# Reading a nanobody interface, one swap at a time

How does a binder grip a surface where greasy side chains sit among charged and polar ones? Covering nonpolar groups is generally favorable, but a polar group stripped of water needs a new partner. That is the problem posed by this site on a DUF1573 domain-containing protein from Capnocytophaga canis, and the binder facing it is a 112-residue nanobody (VHH).

None of these binders has been made or tested; structures and outcomes alike are computed.

Target sequence: MSYKYFLIFLFLLISCQEKKTKTGSVKQASRSVEYEVSEGVLEPKRNRIKIQNVKKGERLVQRFILSNTGTEMVRILGNDASCNCTEVLISKKEIQPTDTISVQMIIETSDKEVGNHNVNTVLTTNGKQKFYNLEIDFTVVTND

Starting nanobody: EVQLVESGGGLVQAGGSLRLSCVASGITISGHLLAWYRQPPGNERDWVATIIKSRKFYADSVKGRFTVSRDNAKNTLYLQMNSLEPEDTATYYCWDQNHDIWGQGTLVTVSS

Structure prediction before any mutation:
């Protein structure tokens, strides 16, 4: 039982790996970059929303719409919100020319003091314009 | 009549430093997404650095050597470039994404 365990199987794996490493210095071979720059251009209808008279504990849900007005598919590589209080939901990460996406920001306000607040999320893309900033300003008031 | 005007470029030896400025007129840049791009001779324009509010982002090739900053009172974007290398030779452009405007560029030449 032991397959001869052989090392025959390991040989094949090593060969594949060896072949990969030697010929597959892919990072050097063809592109020299980890992801291709896209001619896609995301265009937000608005990038900043203001909300007055938020009651402490209220859950804010706001949506941003972005269109790809460029000529190639653009990919969203990640997002980074300014506050742990914010959840970000993106409708899809590959956006074809003329297509749109929604970016929903969900903000929990139970730990926010009375007064003015700003939260934002930064989208990272493979486009020539790499970053997009989406902001929500809101004012927390006392409960009646 | 909105303008961005870059300055501070010039000839510098490898290992040297330069500080680029981008002065805005006709708009207020406070809170805007501002970026530096560069175009090496005969090549495409490459992203260098971006500042969004207080957050700063850099291309891998310049991390640790370049620092982007903004002075809202002077309506000015800066790029501090340290430990310059010949590969940093390019025309540097500032960009205000909110208004989609570019400066005319300032040439940086790094000699070996």
């Amino acid at each position: 039982m032991s397959y001869k365990y052989f090392l025959i199987f390991l040989f094949l794996l090593i060969s594949c790996q060896e072949k990969k490493t030697k010929t597959g210095s892919v990072k050097q071979a063809s592109r020299s970059v980890e992801y291709e720059v896209s001619e896609g251009v995301l265009e937000p209808k608005r990038n900043r929303i203001k909300i007055q008279n938020v009651k402490k504990g209220e859950r804010l849900v706001q949506r941003f719409i972005l269109s790809n007005t460029g000529t190639e598919m653009v990919r969203i590589l990640g997002n980074d919100a300014s506050c742990n209080c914010t959840e970000v939901l993106i409708s899809k990460k590959e956006i074809q020319p003329t297509d749109t996406i929604s970016v929903q920001m969900i903000i929990e306000t139970s730990d926010k003091e009375v007064g003015n607040h700003n939260v934002n999320t930064v989208l990272t893309t493979n486009g020539k314009q790499k970053f997009y900033n989406l902001e929500i300003d809101f004012t927390v008031v006392t409960n009646d | 009549e909105v303008q961005l005007v870059e300055s501070g470029g010039g000839l510098v030896q490898a290992g040297g430093s330069l500080r680029l400025s981008c002065v805005a007129s006709g708009i207020t840049i406070s809170g805007h997404l501002l970026a530096w791009y560069r175009q090496p001779p005969g090549n495409e324009r490459d992203w260098v650095a971006t500042i969004i509010k207080s957050r700063k982002f850099y291309a891998d090739s310049v991390k640790g050597r370049f620092t982007v900053s903004r002075d809202n009172a002077k309506n000015t974007l800066y790029l501090q470039m340290n430990s310059l290398e010949p590969e940093d030779t390019a025309t540097y452009y500032c960009w205000d994404q909110n208004h989609d405007i570019w400066g005319q560029g300032t040439l940086v030449t790094v000699s070996s």

Numbering runs sequentially along each chain, without an antibody scheme. The target's strands present nonpolar Val122 and Phe131, the amides Asn118, Asn120 and Asn133, and charged Arg48, Asp80 and Glu135. Its loops add Ser82, Lys128, Gln129 and Lys130. The nanobody meets them with its framework and its three binding loops, CDR1, CDR2 and CDR3.

Each trial makes one swap in the best nanobody so far, called the reference, and is judged against it.

## Trial 1: Ile52→Lys

Should Ile52→Lys be a priority when choosing binders to make?

Prediction: No; binding is expected to fall.

In the binder's CDR2, Ile52 rests against the target's Val122 and Asn133. With lysine, no reliable bound arrangement emerges, so its contacts are unknown. A compact nonpolar side chain probably suits the spot beside valine better than a charged one. The starting design remains the reference.

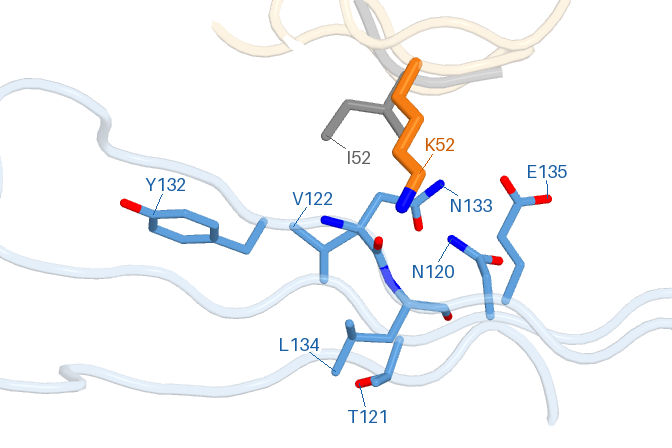
Ile52→Lys laid onto the reference pose near Val122 and Asn133, with the old side chain gray, the new one orange and target residues blue. Only one of the repeated predictions is pictured each time, with dashes for its possible hydrogen bonds; the description keeps to bonds found in a majority of the models.

## Trial 2: Lys53→Leu

Does Lys53→Leu improve or worsen binding to the target?

Prediction: It worsens computed binding.

Lys53, in the binder's CDR2, forms a salt bridge with target Glu135 and a hydrogen bond with Asn118, though it also lies near the target's positive Arg48. The leucine variant cannot be placed with confidence. Leucine removes the charge repulsion but offers these polar neighbors no partner, which may be the greater cost. The swap is dropped.

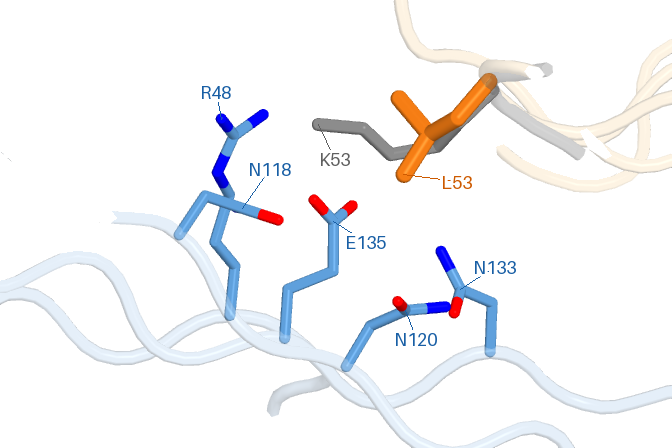
Lys53→Leu overlaid on the reference pose, with target Arg48, Asn118 and Glu135.

## Trial 3: Gly31→Arg

Is the Gly31→Arg variant better, worse or the same as the reference?

Prediction: Worse.

Gly31, in the binder's CDR1, only grazes target Glu135. Arginine could in principle pair with that acid, but the variant has no dependable pose to show it. The position may lack room, or the loop may need glycine's backbone freedom. Gly31 stays.

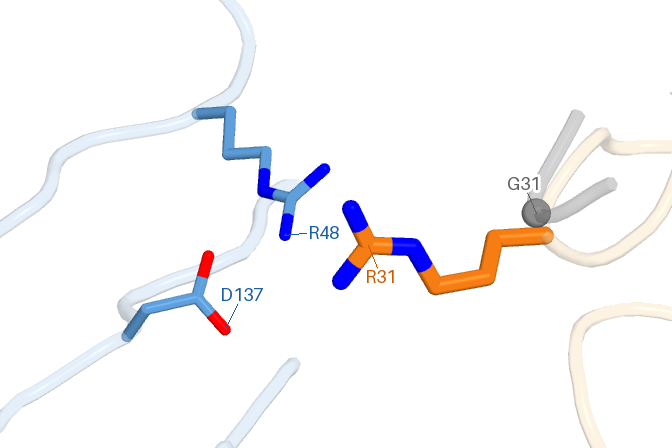
Gly31→Arg with target Arg48 and Asp137.

## Trial 4: Thr50→Glu

Would you expect Thr50→Glu to loosen the binder's hold?

Prediction: Yes, the modelled hold loosens.

The binder's Thr50, in CDR2, lies against the ring of target Phe131. Where glutamate would sit is unresolved, but it is longer than threonine, and its charge is costly to bury beside a nonpolar ring. Either feature could spoil the fit. The reference is unchanged.

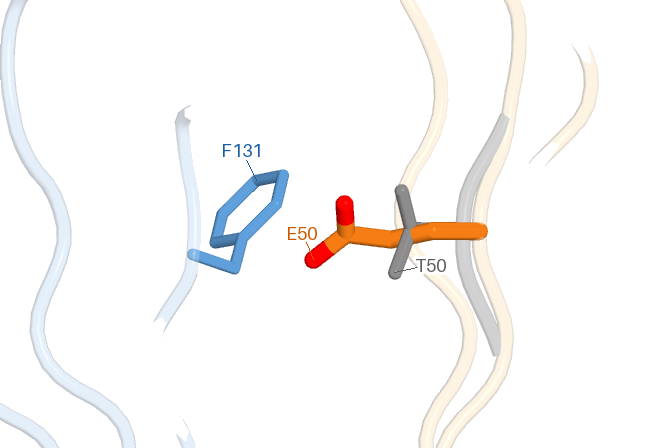
Thr50→Glu laid onto the reference pose beside target Phe131.

## Trial 5: Gly31→Ser

What happens to binding if you introduce Gly31→Ser?

Prediction: Computed binding decreases.

Serine is a small addition, yet it too leaves the complex uncertain. The binder glycine's faint contact with target Glu135 does not explain this. With both a small and a large replacement faring worse, a loop shape that depends on glycine becomes more plausible. The reference keeps Gly31.

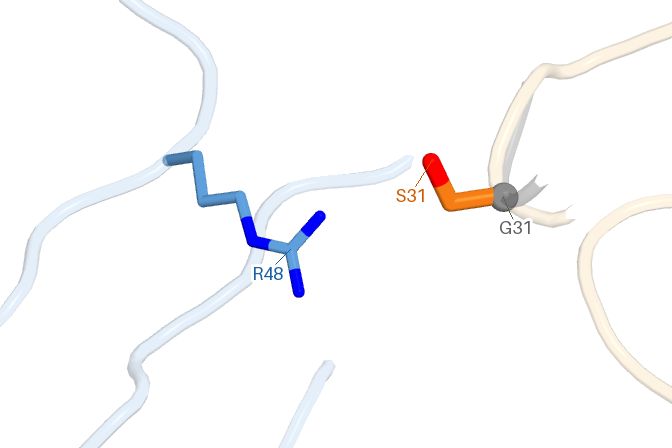
Gly31→Ser overlaid on the reference pose, with target Arg48.

## Trial 6: Arg55→Gly

How would you rate Arg55→Gly: helps, hurts or neutral?

Prediction: It hurts.

From the binder's CDR2, Arg55 forms a salt bridge with target Asp80, hydrogen bonds to the backbone of Asp80 and Ala81, and leans on Ser82 and Val122. The glycine variant finds no convincing placement. Removing the side chain presumably uncovers this patch and may make the loop floppier. The swap is set aside.

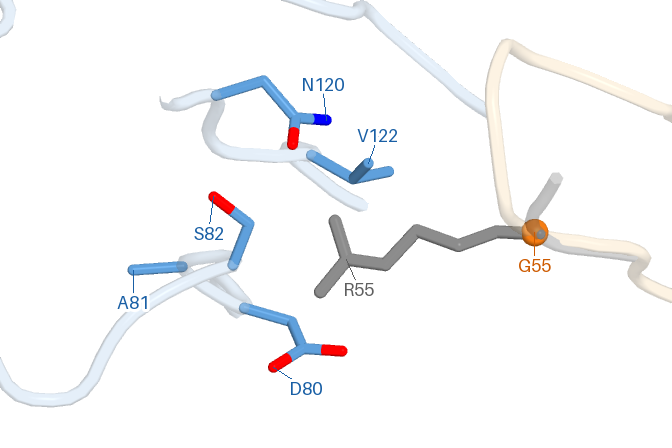
Arg55→Gly on the reference pose, with target Asp80, Ala81, Ser82 and Val122.

## Trial 7: Thr50→Asn

Does Thr50→Asn deserve priority among binders to make?

Prediction: No; expected binding falls.

Asparagine is uncharged, but the binder's contact between Thr50 and target Phe131 again gives way to an unresolved interface. Charge alone therefore seems not to be the issue. Threonine's particular shape, with a methyl and a hydroxyl close to the backbone, may matter more. Thr50 stays.

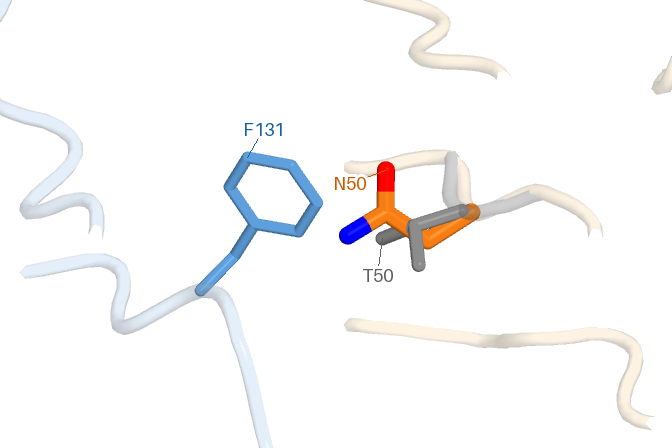
Thr50→Asn superimposed on the reference pose next to target Phe131.

## Trial 8: Phe57→Glu

Is binding improved or worsened by Phe57→Glu?

Prediction: It is worsened in the model.

The binder's Phe57, in CDR2, covers target Val122 and Phe131, matching nonpolar surface with nonpolar surface. Glutamate yields no trustworthy pose. Trading a broad ring for a water-loving carboxylate likely forfeits that burial, and the reference keeps its phenylalanine.

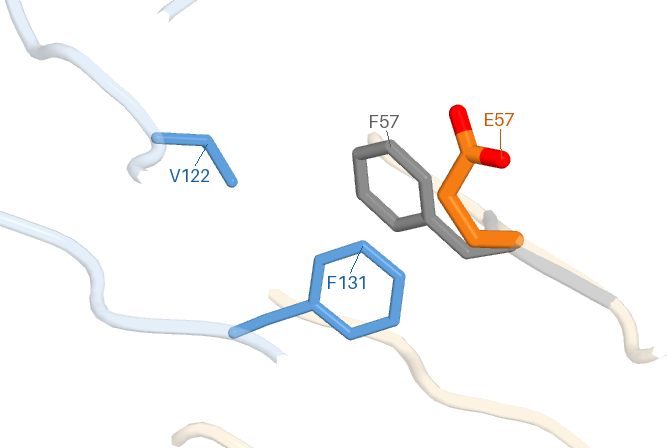
Phe57→Glu laid onto the reference pose, with target Val122 and Phe131.

## Trial 9: Lys53→Tyr

Compared with the reference, is Lys53→Tyr better, worse or the same?

Prediction: Far better.

The binder gives up lysine's salt bridge to target Glu135 and its hydrogen bond to Asn118, and sheds the positive charge near Arg48. Tyr53 instead lies against target Asn120 and Glu135 and hydrogen bonds to Glu135.

Leucine also removes the charge, so that alone is unlikely to explain the gain. Tyrosine's advantage probably comes from combining a broad ring with a hydroxyl that still partners the acid. This variant becomes the reference.

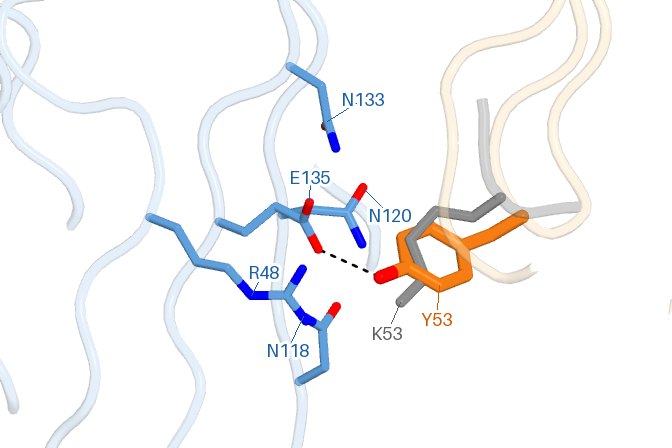
Lys53→Tyr among target Arg48, Asn118, Asn120 and Glu135.

## Trial 10: Leu33→Phe

Would Leu33→Phe loosen the nanobody's grip?

Prediction: Yes, the computed grip loosens greatly.

Leu33, in the binder's CDR1, touches target Phe131. Two aromatic rings can pack well, but this variant settles into no clear arrangement. The binder's Trp47, Thr50 and Phe57 already gather around the same target ring, so a larger, stiffer side chain may not fit. Leu33 stays.

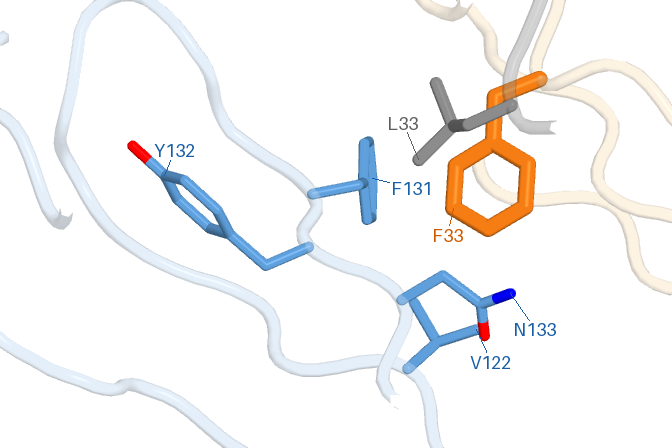
Leu33→Phe with target Val122, Phe131, Tyr132 and Asn133.

## Trial 11: His99→Asn

If you introduce His99→Asn, what happens to binding?

Prediction: Modelled binding stays about the same.

Neither histidine nor asparagine makes a lasting contact with the target from this position in the binder's CDR3, so there is apparently little to gain or lose. Belonging to a binding loop does not guarantee a part in the interface. The swap is not carried forward.

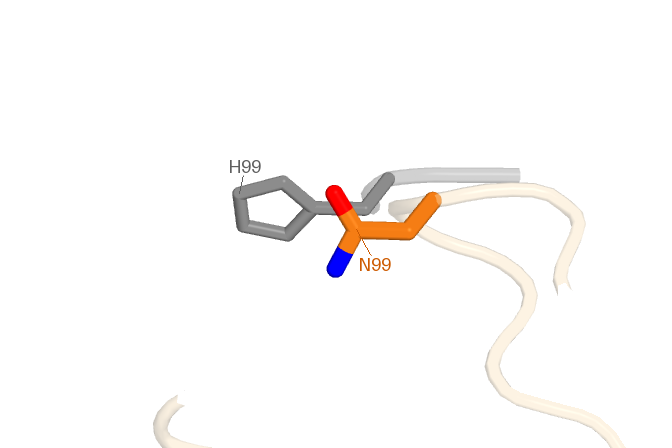
His99→Asn, with no target residue near enough to draw.

## Trial 12: Phe57→Ser

Does Phe57→Ser help, hurt or make no difference?

Prediction: It hurts badly.

Serine removes the binder ring that lies over target Val122 and Phe131, and the bound arrangement becomes uncertain. Unlike glutamate, it brings no charge, which points to lost nonpolar packing as the shared cause. Phe57 is retained.

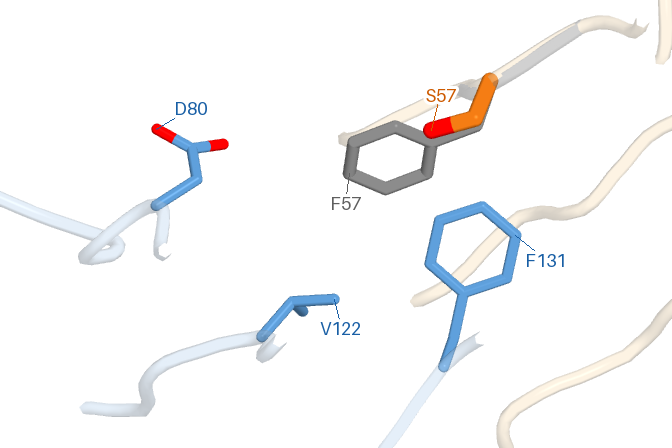
Phe57→Ser overlaid on the reference pose, with target Asp80, Val122 and Phe131.

## Trial 13: Thr50→Ala

Should you move Thr50→Ala up the queue of binders to make?

Prediction: No; binding is expected to fall sharply.

Alanine trims the binder's Thr50 to a lone methyl group, and no reliable pose results. Crowding is hard to blame here. More likely, alanine leaves a gap against target Phe131 or loses some support that threonine gives the nanobody itself. The reference stands.

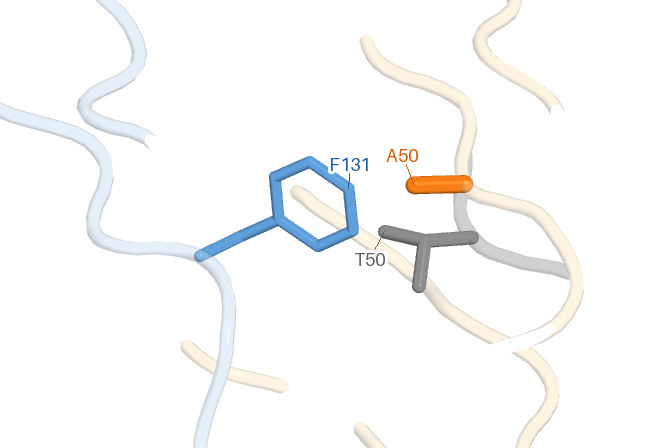
Thr50→Ala beside target Phe131.

## Trial 14: Thr50→Ile

Can you tell whether Thr50→Ile improves or worsens binding?

Prediction: It greatly worsens computed binding.

Isoleucine keeps the branching of the binder's threonine and offers more nonpolar surface to target Phe131, yet the variant cannot be placed reliably. Taken with glutamate, asparagine and alanine, this suggests a need for threonine's exact size, its hydroxyl or both. The contacts do not say which. Thr50 stays.

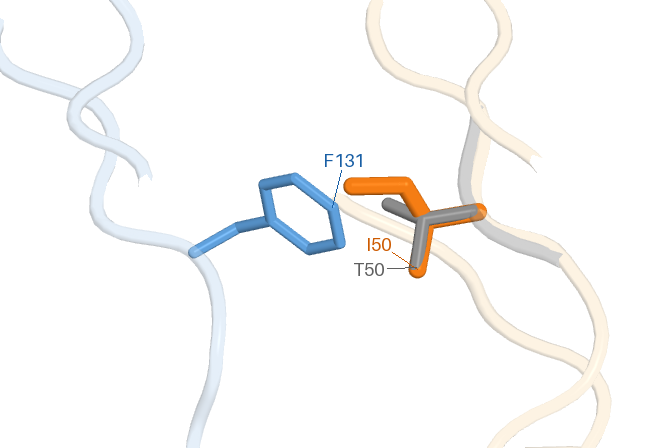
Thr50→Ile laid onto the reference pose near target Phe131.

## Trial 15: Gln97→Arg

Is Gln97→Arg better than the reference, worse or the same?

Prediction: Far worse.

In the current reference, Gln97 of the binder's CDR3 rests on target Gln129 and hydrogen bonds to the backbone of Phe131. Arginine's contacts are unresolved. It may be too long to keep that bond, and its charge may be unwelcome along a target loop carrying Lys128 and Lys130. The swap is dropped.

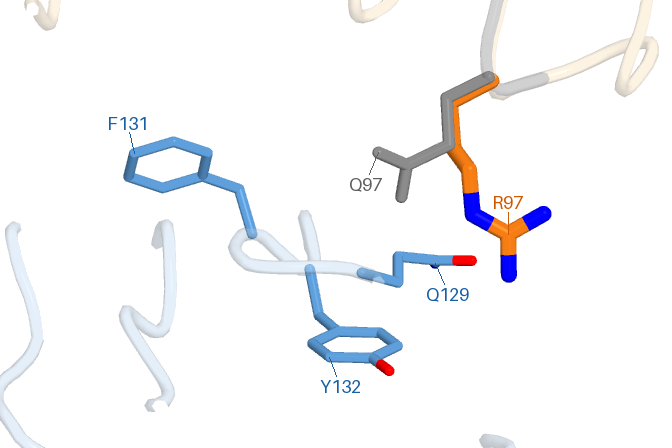
Gln97→Arg on the reference pose, with target Gln129, Phe131 and Tyr132.

## Trial 16: Arg55→Met

Do you expect Arg55→Met to loosen the hold on the target?

Prediction: No, the modelled hold tightens.

In the reference, the binder's Arg55 pairs with target Asp80, hydrogen bonds to its backbone and to Asn120, and touches Ser82. Methionine surrenders those polar bonds and nestles against target Asp80, Ala81, Ser82 and Val122. Elsewhere, the binder's Trp95 loses contact with target Gln129.

Read alongside the glycine result, this suggests that covering the patch matters more than pairing its charge. Methionine keeps much of arginine's reach and costs less to pull out of water. This variant, which retains Tyr53, becomes the reference.

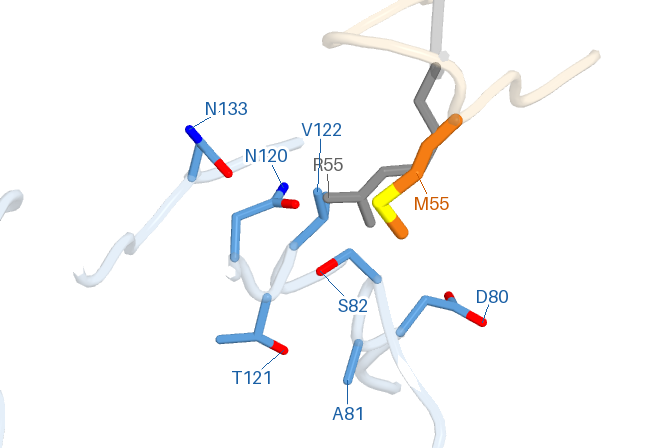
Arg55→Met with target Asp80, Ala81, Ser82, Asn120 and Val122.

## Trial 17: Ile52→Asn

What happens to binding with Ile52→Asn?

Prediction: Computed binding decreases.

The binder's Ile52 now sits against target Asn133. Asparagine hydrogen bonds to target Asn120 and Asn133 and touches Val122, so the contacts alone do not explain the loss. Its new bonds may merely replace bonds to water, while isoleucine's nonpolar bulk is given up, a reading that also fits the lysine result. Ile52 stays.

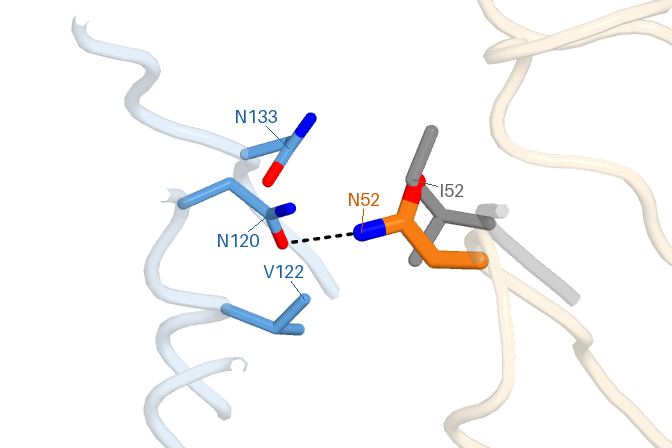
Ile52→Asn with target Asn120, Val122 and Asn133.

## The resulting design

The best design carries Lys53→Tyr and Arg55→Met. It is predicted to bind far better than the starting nanobody, and its interface is modelled with confidence.

Final sequence: EVQLVESGGGLVQAGGSLRLSCVASGITISGHLLAWYRQPPGNERDWVATIIYSMKFYADSVKGRFTVSRDNAKNTLYLQMNSLEPEDTATYYCWDQNHDIWGQGTLVTVSS

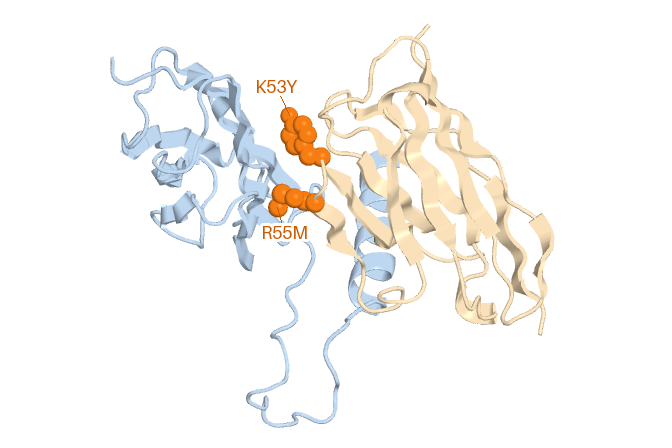
The whole final complex, with the target pale blue, the binder pale orange, and the side chains from Lys53→Tyr and Arg55→Met as orange spheres.

## What this target wants from a binder

The predictions favor a closely fitted, mostly nonpolar collar around target Phe131, built from the binder's Leu33, Trp47, Thr50 and Phe57, with Phe57 also reaching target Val122 and Asp80. They prefer leucine to a larger ring at binder position 33, threonine to every alternative tried at 50, and an aromatic ring to a polar side chain at 57. No trial alters the framework's Trp47.

Beside that collar, they favor nonpolar isoleucine at binder position 52 against target Asn133, tyrosine at 53 to pack and hydrogen bond with target Glu135, and a long, uncharged methionine at 55 across the target's Asp80 to Ser82 stretch and Val122. The binder's Gln97 supplies a hydrogen bond to the target backbone, while His99 appears to contribute little.

The predictions argue against adding a side chain at binder position 31, removing the one at 55, using leucine at 53, or introducing the charges tried at 50, 52, 57 and 97. At this site, they tend to favor a well-fitting side chain over one that simply offers more polar bonds.